Scientist: How does the starting design sit on its target, a 4'-phosphopantetheinyl transferase domain-containing protein from Kocuria?

Target sequence: MALARVAALAGWAESVRDCLDAEELARAAAFRHESDRRRFVVAHCVLRHELAARTGEAPGALRLGPPVPVRGPRAKPRLEDHALCFSLSHSGDLVLVATAEREVGVDVEHVQDPVAAEQVLALLHPAEIAALRALPAVDRAAAVTTVWARKESLLKALGSGLFRDPSVDEVGAGPVPGRPVPGWRILDLALPACPGAVREDVRAALTVRVPSDLL

Starting 63-residue minibinder: MSEERIYMIYMLLILGEDGDAPWSDVNFFELSDEEVREYYEMAEKWAEENPDQARLKLDKRIF

The predicted pose of the binder on its target:
Amino acid sequence: MALARVAALAGWAESVRDCLDAEELARAAAFRHESDRRRFVVAHCVLRHELAARTGEAPGALRLGPPVPVRGPRAKPRLEDHALCFSLSHSGDLVLVATAEREVGVDVEHVQDPVAAEQVLALLHPAEIAALRALPAVDRAAAVTTVWARKESLLKALGSGLFRDPSVDEVGAGPVPGRPVPGWRILDLALPACPGAVREDVRAALTVRVPSDLL
Amino acid sequence: MSEERIYMIYMLLILGEDGDAPWSDVNFFELSDEEVREYYEMAEKWAEENPDQARLKLDKRIF
Repeated sequence: MALARVAALAGWAESVRDCLDAEELARAAAFRHESDRRRFVVAHCVLRHELAARTGEAPGALRLGPPVPVRGPRAKPRLEDHALCFSLSHSGDLVLVATAEREVGVDVEHVQDPVAAEQVLALLHPAEIAALRALPAVDRAAAVTTVWARKESLLKALGSGLFRDPSVDEVGAGPVPGRPVPGWRILDLALPACPGAVREDVRAALTVRVPSDLL
Repeated sequence: MSEERIYMIYMLLILGEDGDAPWSDVNFFELSDEEVREYYEMAEKWAEENPDQARLKLDKRIF
């Protein structure tokens, strides 16, 4: 698993951007703001180099799956010709890449402001909503963000696209993630402080498929 | 809240995340089901008219 900062890797990513395929370059060009373009270029360069390290392929030789559709359900992008699975998440200046031999999902989120957190809270599983609303108001946004990161990591690992809404699975609002889907494990991630960085208020989670021979 | 309403609000939040959509500042939980559906239909039309922008927002949630 790789954690990167956009600001730290922007120069490197521009120097290696030729590793991006024509579709990635077209997507980069579609951004209206330079900060969004920079984040996308860094994230995809990091992704390709992490995949290259695991596959032995050159970063530019890797073929990623088809683009995500604008509407309707879409299978998660996959490497063509390789069994290696991956997930990519970003929040602000942070980029997080997970790779695994089995299905994997990763999500990182900055703690939301209280108003945004209340909208997200209302989308969750009823048991999660009840538990979060029982918390003191001062603790609620961070706890909502924890549950959201768990939920998003699960949804990404399942590869159901946007078909499976966030109210379906109870990933849990307690200190330990639940196990709502047999054969899958959700793990909270403690991200290391980056050198020279201000401590950020983030929550991250990883979902992995458990080998069936361990049941 | 109904599964349909949850899905519509989830999509509206994803597509409005960066604050650059007409519905980005709307508090959907103060709205009726009909009002939410009207925003959802607006967002679907926007996504059809702005496929590259919509794809960028959706990628964040499925990669």

Colleague: The binder's first helix lies against target Leu123, Trp148 and Leu162. Its third helix meets target Arg27, Glu109 and Glu152, and its terminal Phe63 nestles among target His44, Pro77, Phe86 and Leu88. All structures and binding outcomes here are predictions, with no experimental measurements behind them.

Scientist: Call the best design so far the template, and compare each variant with it. What does Phe29Leu do?

Colleague: Predicted binding is much stronger, and this becomes the template. In a binder loop, Phe29 rests against target Gln119, Ala122 and Leu123. Leucine keeps Gln119 and Ala122 but trades Leu123 for Glu118, so the smaller, branched side chain may fit this helical surface better.

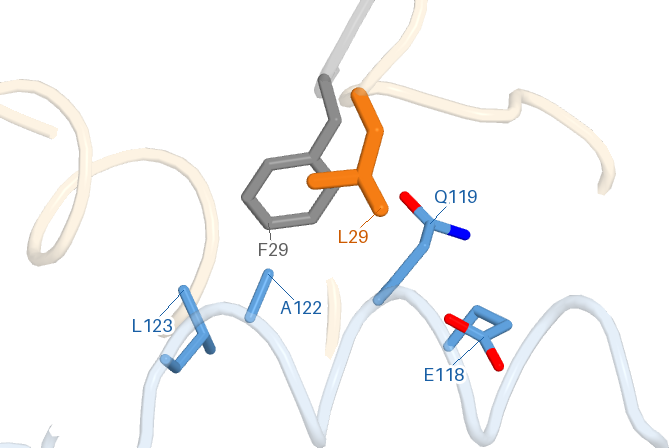
Phe29Leu, with the old side chain gray, the new one orange, and target Glu118, Gln119, Ala122 and Leu123 blue. Dashes in these pictures mark polar contacts in a single prediction; some don't hold up in repeat predictions, and the text doesn't count them.

Scientist: What about Asp52Glu, in the third helix?

Colleague: It is computed to be neutral, so Asp52 stays. The longer acid still touches target Ala30 and adds a salt bridge to target Arg27, without evident benefit.

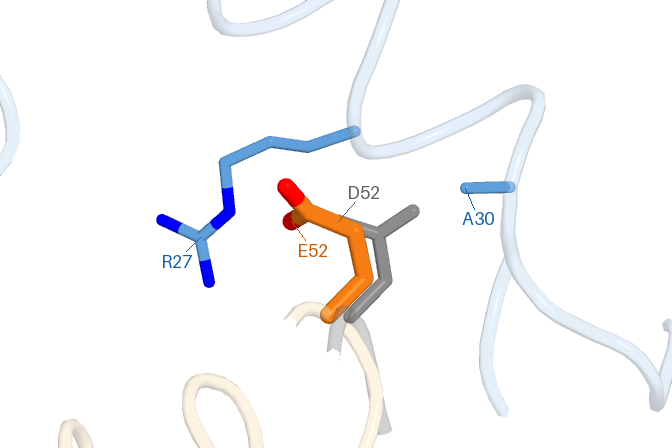
Asp52Glu beside target Arg27 and Ala30.

Scientist: And Arg61Lys, farther along that helix?

Colleague: Predicted binding is about the same, and the template stands. Arginine pairs with target Glu109 and Glu152, whereas lysine pairs only with Glu152; both touch target Leu162. The bridge to Glu109 seems dispensable.

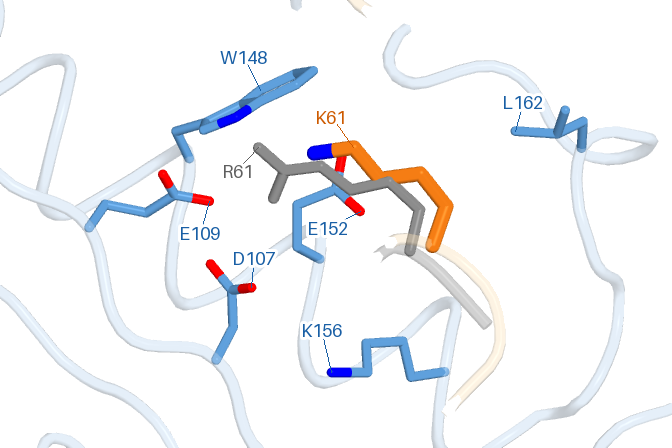
Arg61Lys with target residues including Glu109, Glu152 and Leu162.

Scientist: How does Phe28His fare?

Colleague: It is computed to be strongly unfavorable and is dropped. The binder's loop residue Phe28 hydrogen-bonds through its backbone to target Gln119, while the variant cannot be placed reliably on the target. Histidine has the same backbone, so that contact doesn't explain the loss.

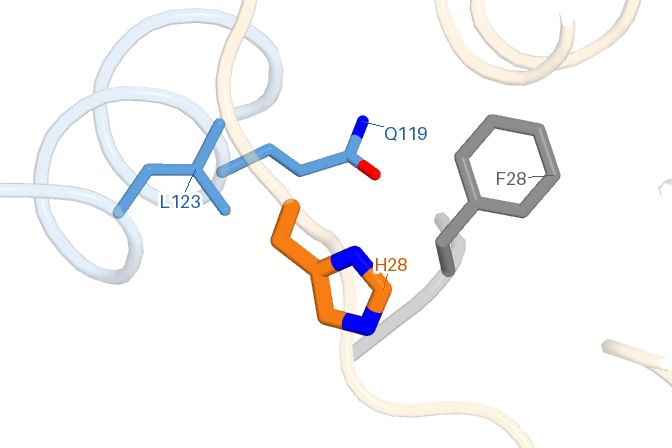
Phe28His laid onto the template's pose, near target Gln119 and Leu123.

Scientist: What happens with Arg61Tyr?

Colleague: Predicted binding is stronger, and Tyr61 joins the template. Tyrosine gives up the salt bridges but hydrogen-bonds to target Glu109 and lies against target Glu152. Binder Tyr10 also gains packing with Glu152, and binder Ile62 with target Arg74 and Leu162. A snug polar fit may matter more here than positive charge.

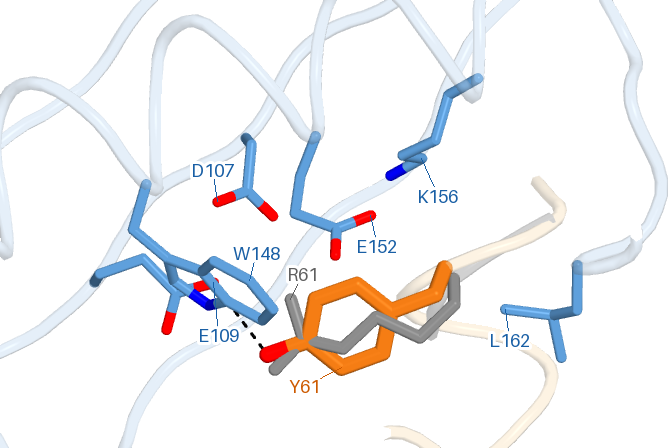
Arg61Tyr amid target Asp107, Glu109, Glu152 and their neighbors.

Scientist: And Met1Phe, at the amino terminus?

Colleague: Predicted binding is far weaker, so Met1 remains. Either side chain touches target Ala122, but distant binder Leu56 loses contact with target Phe40. The rigid ring may shift the binder's seating, though the local contacts offer little explanation.

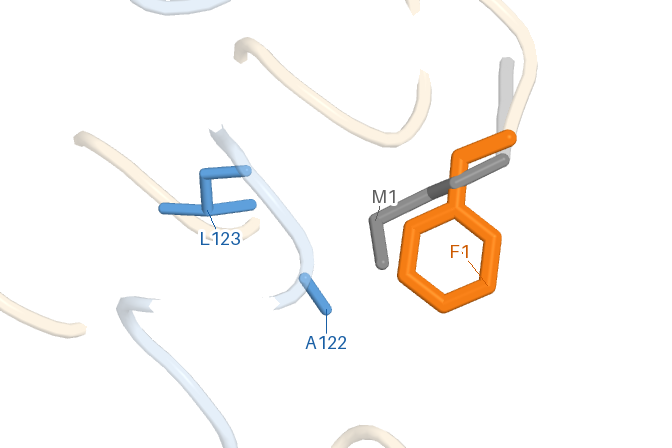
Met1Phe next to target Ala122 and Leu123.

Scientist: What does Asp18Ser do?

Colleague: The prediction hardly moves, and Asp18 is retained. This loop aspartate forms a salt bridge with target Arg39, while serine makes no lasting contact. The pair apparently contributes little, as is common where water competes for charges.

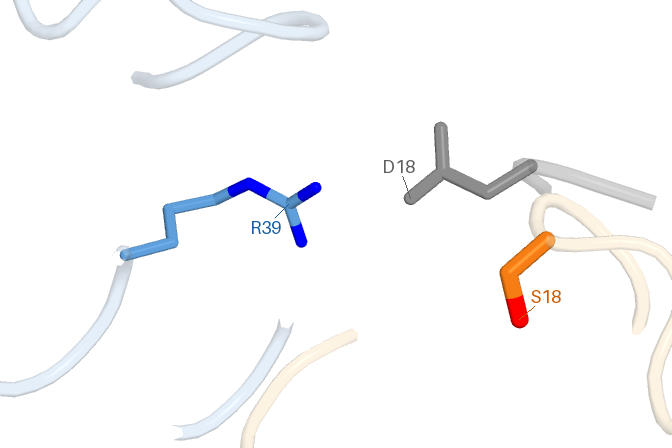
Asp18Ser near target Arg39.

Scientist: How about Ile6Arg+Asp59Glu?

Colleague: The pair is computed to be favorable, and both are carried forward. In the first helix, Ile6 merely touches target Asp165; arginine forms a salt bridge with it, hydrogen-bonds to target Ser167 and reaches target Leu123. In the third helix, Glu59 preserves the bridge to target Arg27 and adds packing against target Val68. Binder Ile14 and Tyr61 also gain packing with target Leu162 and Glu109, respectively. Neither substitution can take the credit alone.

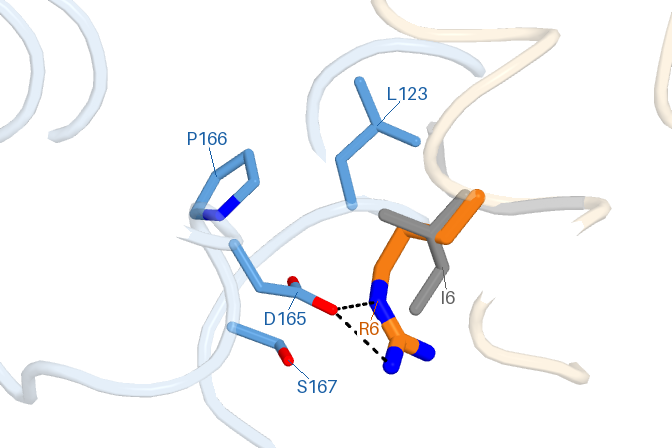
Ile6Arg with target Leu123, Asp165, Pro166 and Ser167.

Scientist: And Glu49Ser, in the second helix?

Colleague: Predicted binding is essentially unchanged, as is the template. Both side chains only graze target Arg32, so there is probably little to gain or lose.

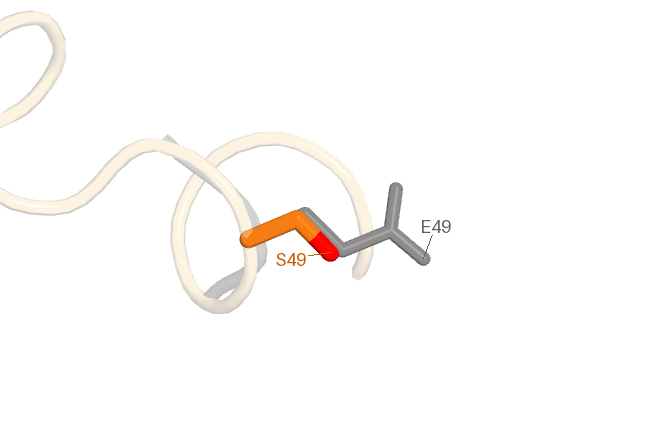
Glu49Ser, with no target residue close enough to draw.

Scientist: What comes of Arg6Thr?

Colleague: Predicted binding is weaker, so Arg6 stays. Threonine touches target Pro166 but forfeits the bridge to target Asp165, the hydrogen bond to Ser167 and the packing against Leu123. This suggests that arginine's reach and charge are useful in their own right.

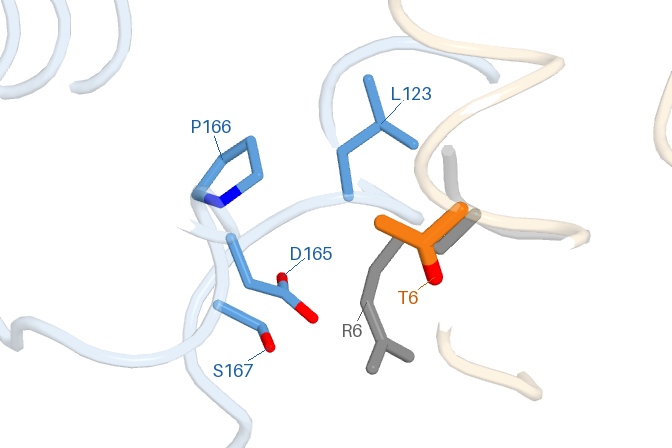
Arg6Thr with target Leu123, Asp165, Pro166 and Ser167.

Scientist: What about Tyr10Arg, a helical turn away?

Colleague: It is computed to make little difference, and Tyr10 is kept. Tyrosine hydrogen-bonds to target Glu152 amid target Leu123, Trp148, Leu162 and Pro166. Arginine loses Trp148 but forms a salt bridge with Glu152 and hydrogen bonds to the target backbone at Leu162 and Arg164. The polar gains may offset the lost aromatic packing.

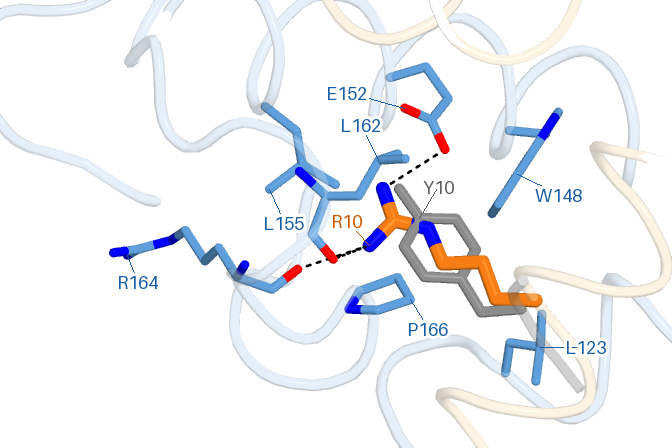
Tyr10Arg among target residues including Trp148, Glu152, Leu162 and Arg164.

Scientist: How does Met1Ala+Phe28Gln fare?

Colleague: It is computed to be highly unfavorable, and neither is adopted. In the template, Met1 touches target Ala122 and the Phe28 backbone bonds to target Gln119; the variant has no trustworthy bound arrangement. The effects can't be separated, although Phe28His suggests that losing this phenylalanine could suffice.

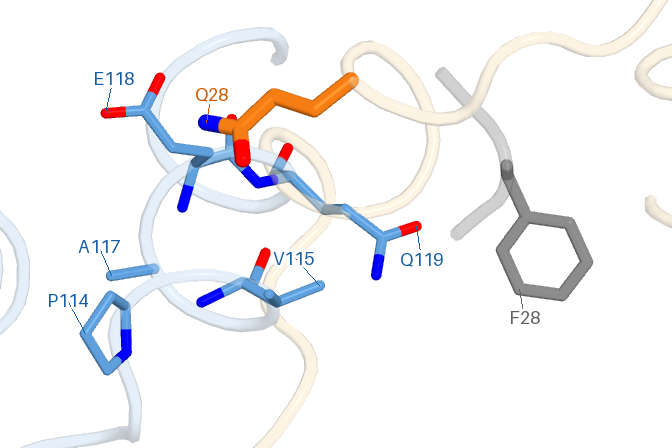
Phe28Gln laid onto the template's pose, near target Val115, Glu118 and Gln119.

Scientist: And Phe63Tyr, at the carboxyl terminus?

Colleague: Predicted binding holds level, leaving Phe63 in place. Both rings contact target His44, Leu47, Val68, Pro77, Phe86 and Leu88, and the backbone bonds to target Lys76, Ser87 and Leu88 persist. The pocket seems to tolerate the hydroxyl without using it.

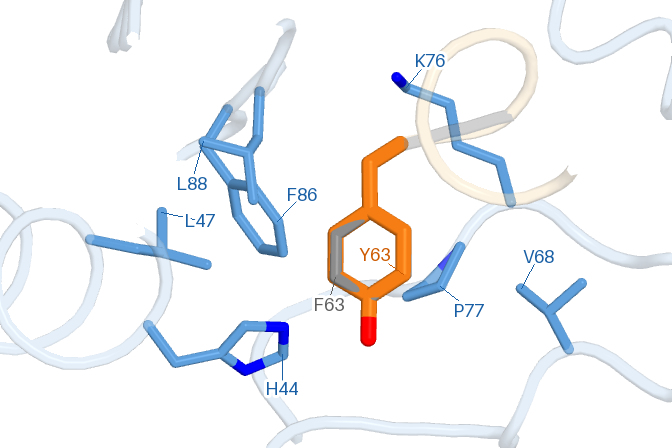
Phe63Tyr among target His44, Leu47, Val68, Lys76, Pro77, Phe86 and Leu88.

Scientist: What does Leu58Phe+Phe63Arg do?

Colleague: Predicted binding is much weaker, and both are discarded. In the third helix, Phe58 keeps target Val70 and exchanges target Arg74 for Leu162. Binder Arg63 loses most of the ring's packing and brings positive charge near target Arg27. Elsewhere, binder Gln53 gains contacts while binder Arg6, Tyr10 and Asp18 lose some. Removing the ring from a largely hydrophobic pocket is a plausible cause, but neither substitution is isolated.

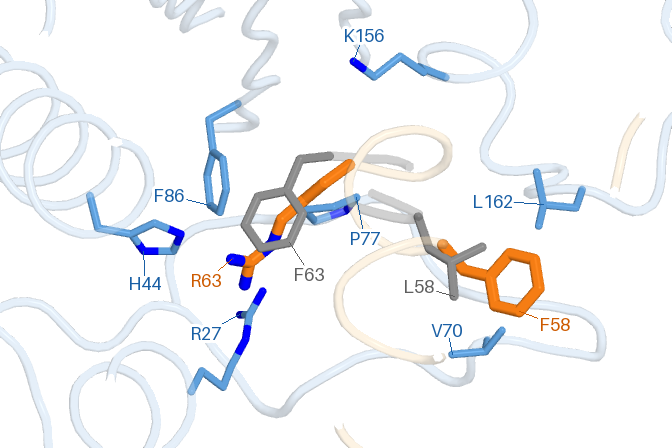
Leu58Phe+Phe63Arg with target residues including Arg27, Val70, Pro77 and Leu162.

Scientist: How about Glu59Gln?

Colleague: It is computed to be very unfavorable, so Glu59 remains. Glutamine hydrogen-bonds to target His44 and touches target Leu88, replacing the contacts with target Arg27 and Val68. Binder Arg55 also loses its bridge to target Glu23, and binder Tyr61 its packing against target Glu109. Since glutamine is nearly glutamate's size, the missing charge is the likely cause.

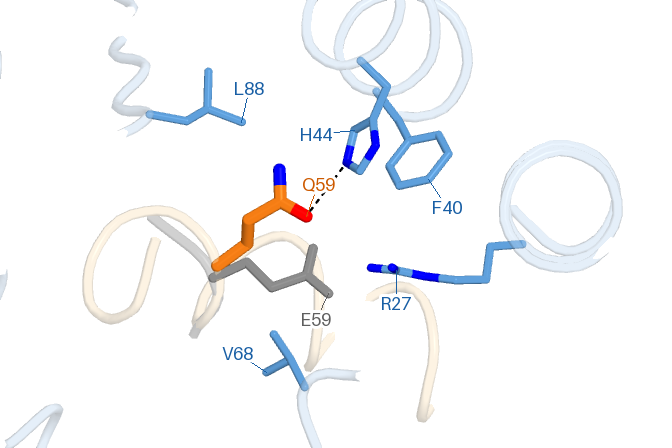
Glu59Gln with target Arg27, Phe40, His44, Val68 and Leu88.

Scientist: And Asp18Met?

Colleague: Predicted binding is similar, and the template is unchanged. Methionine gives up the bridge to target Arg39 and only brushes it, along with target Asp36 and His90. As with serine, the charge appears optional.

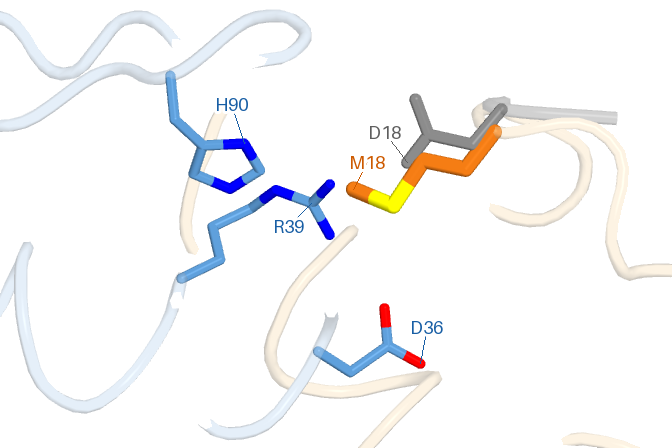
Asp18Met near target Asp36, Arg39 and His90.

Scientist: Which design ranks best overall?

Colleague: The one carrying Ile6Arg+Phe29Leu+Asp59Glu+Arg61Tyr. Its predicted binding is much stronger than the starting design's, and its interface is modelled with confidence.

Its sequence: MSEERRYMIYMLLILGEDGDAPWSDVNFLELSDEEVREYYEMAEKWAEENPDQARLKLEKYIF

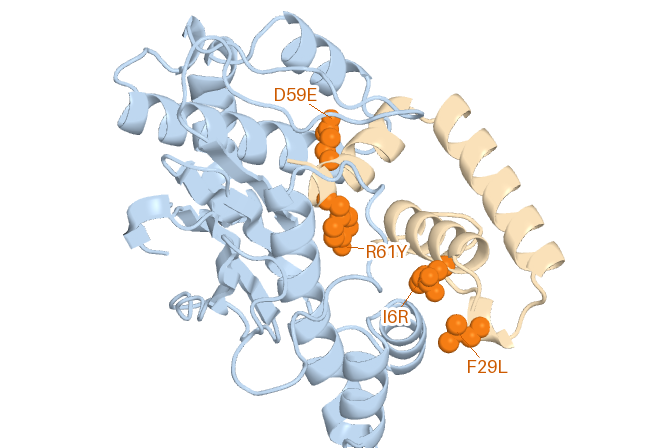
The whole final complex, with the target pale blue, the binder pale orange and side chains that differ from the start as orange spheres.

Scientist: So what does this target want from a binder?

Colleague: Along the binder's first helix, the predictions favor a long, positive side chain at 6, facing target Asp165, and tyrosine or arginine at 10, combining packing with a polar link to target Glu152. In the following loop, they prefer leucine to phenylalanine at 29. Toward the binder's end, they favor an acid at 59 for target Arg27, tyrosine over a basic residue at 61 beside target Glu109, and an aromatic ring at 63 in the pocket around target Phe86.

Binder positions 18, 49 and 52 tolerate the substitutions tried, so a salt bridge alone promises no gain. The predictions argue against phenylalanine at 1, a polar replacement for Phe28, threonine at 6, a neutral amide at 59 and, less certainly, arginine at 63.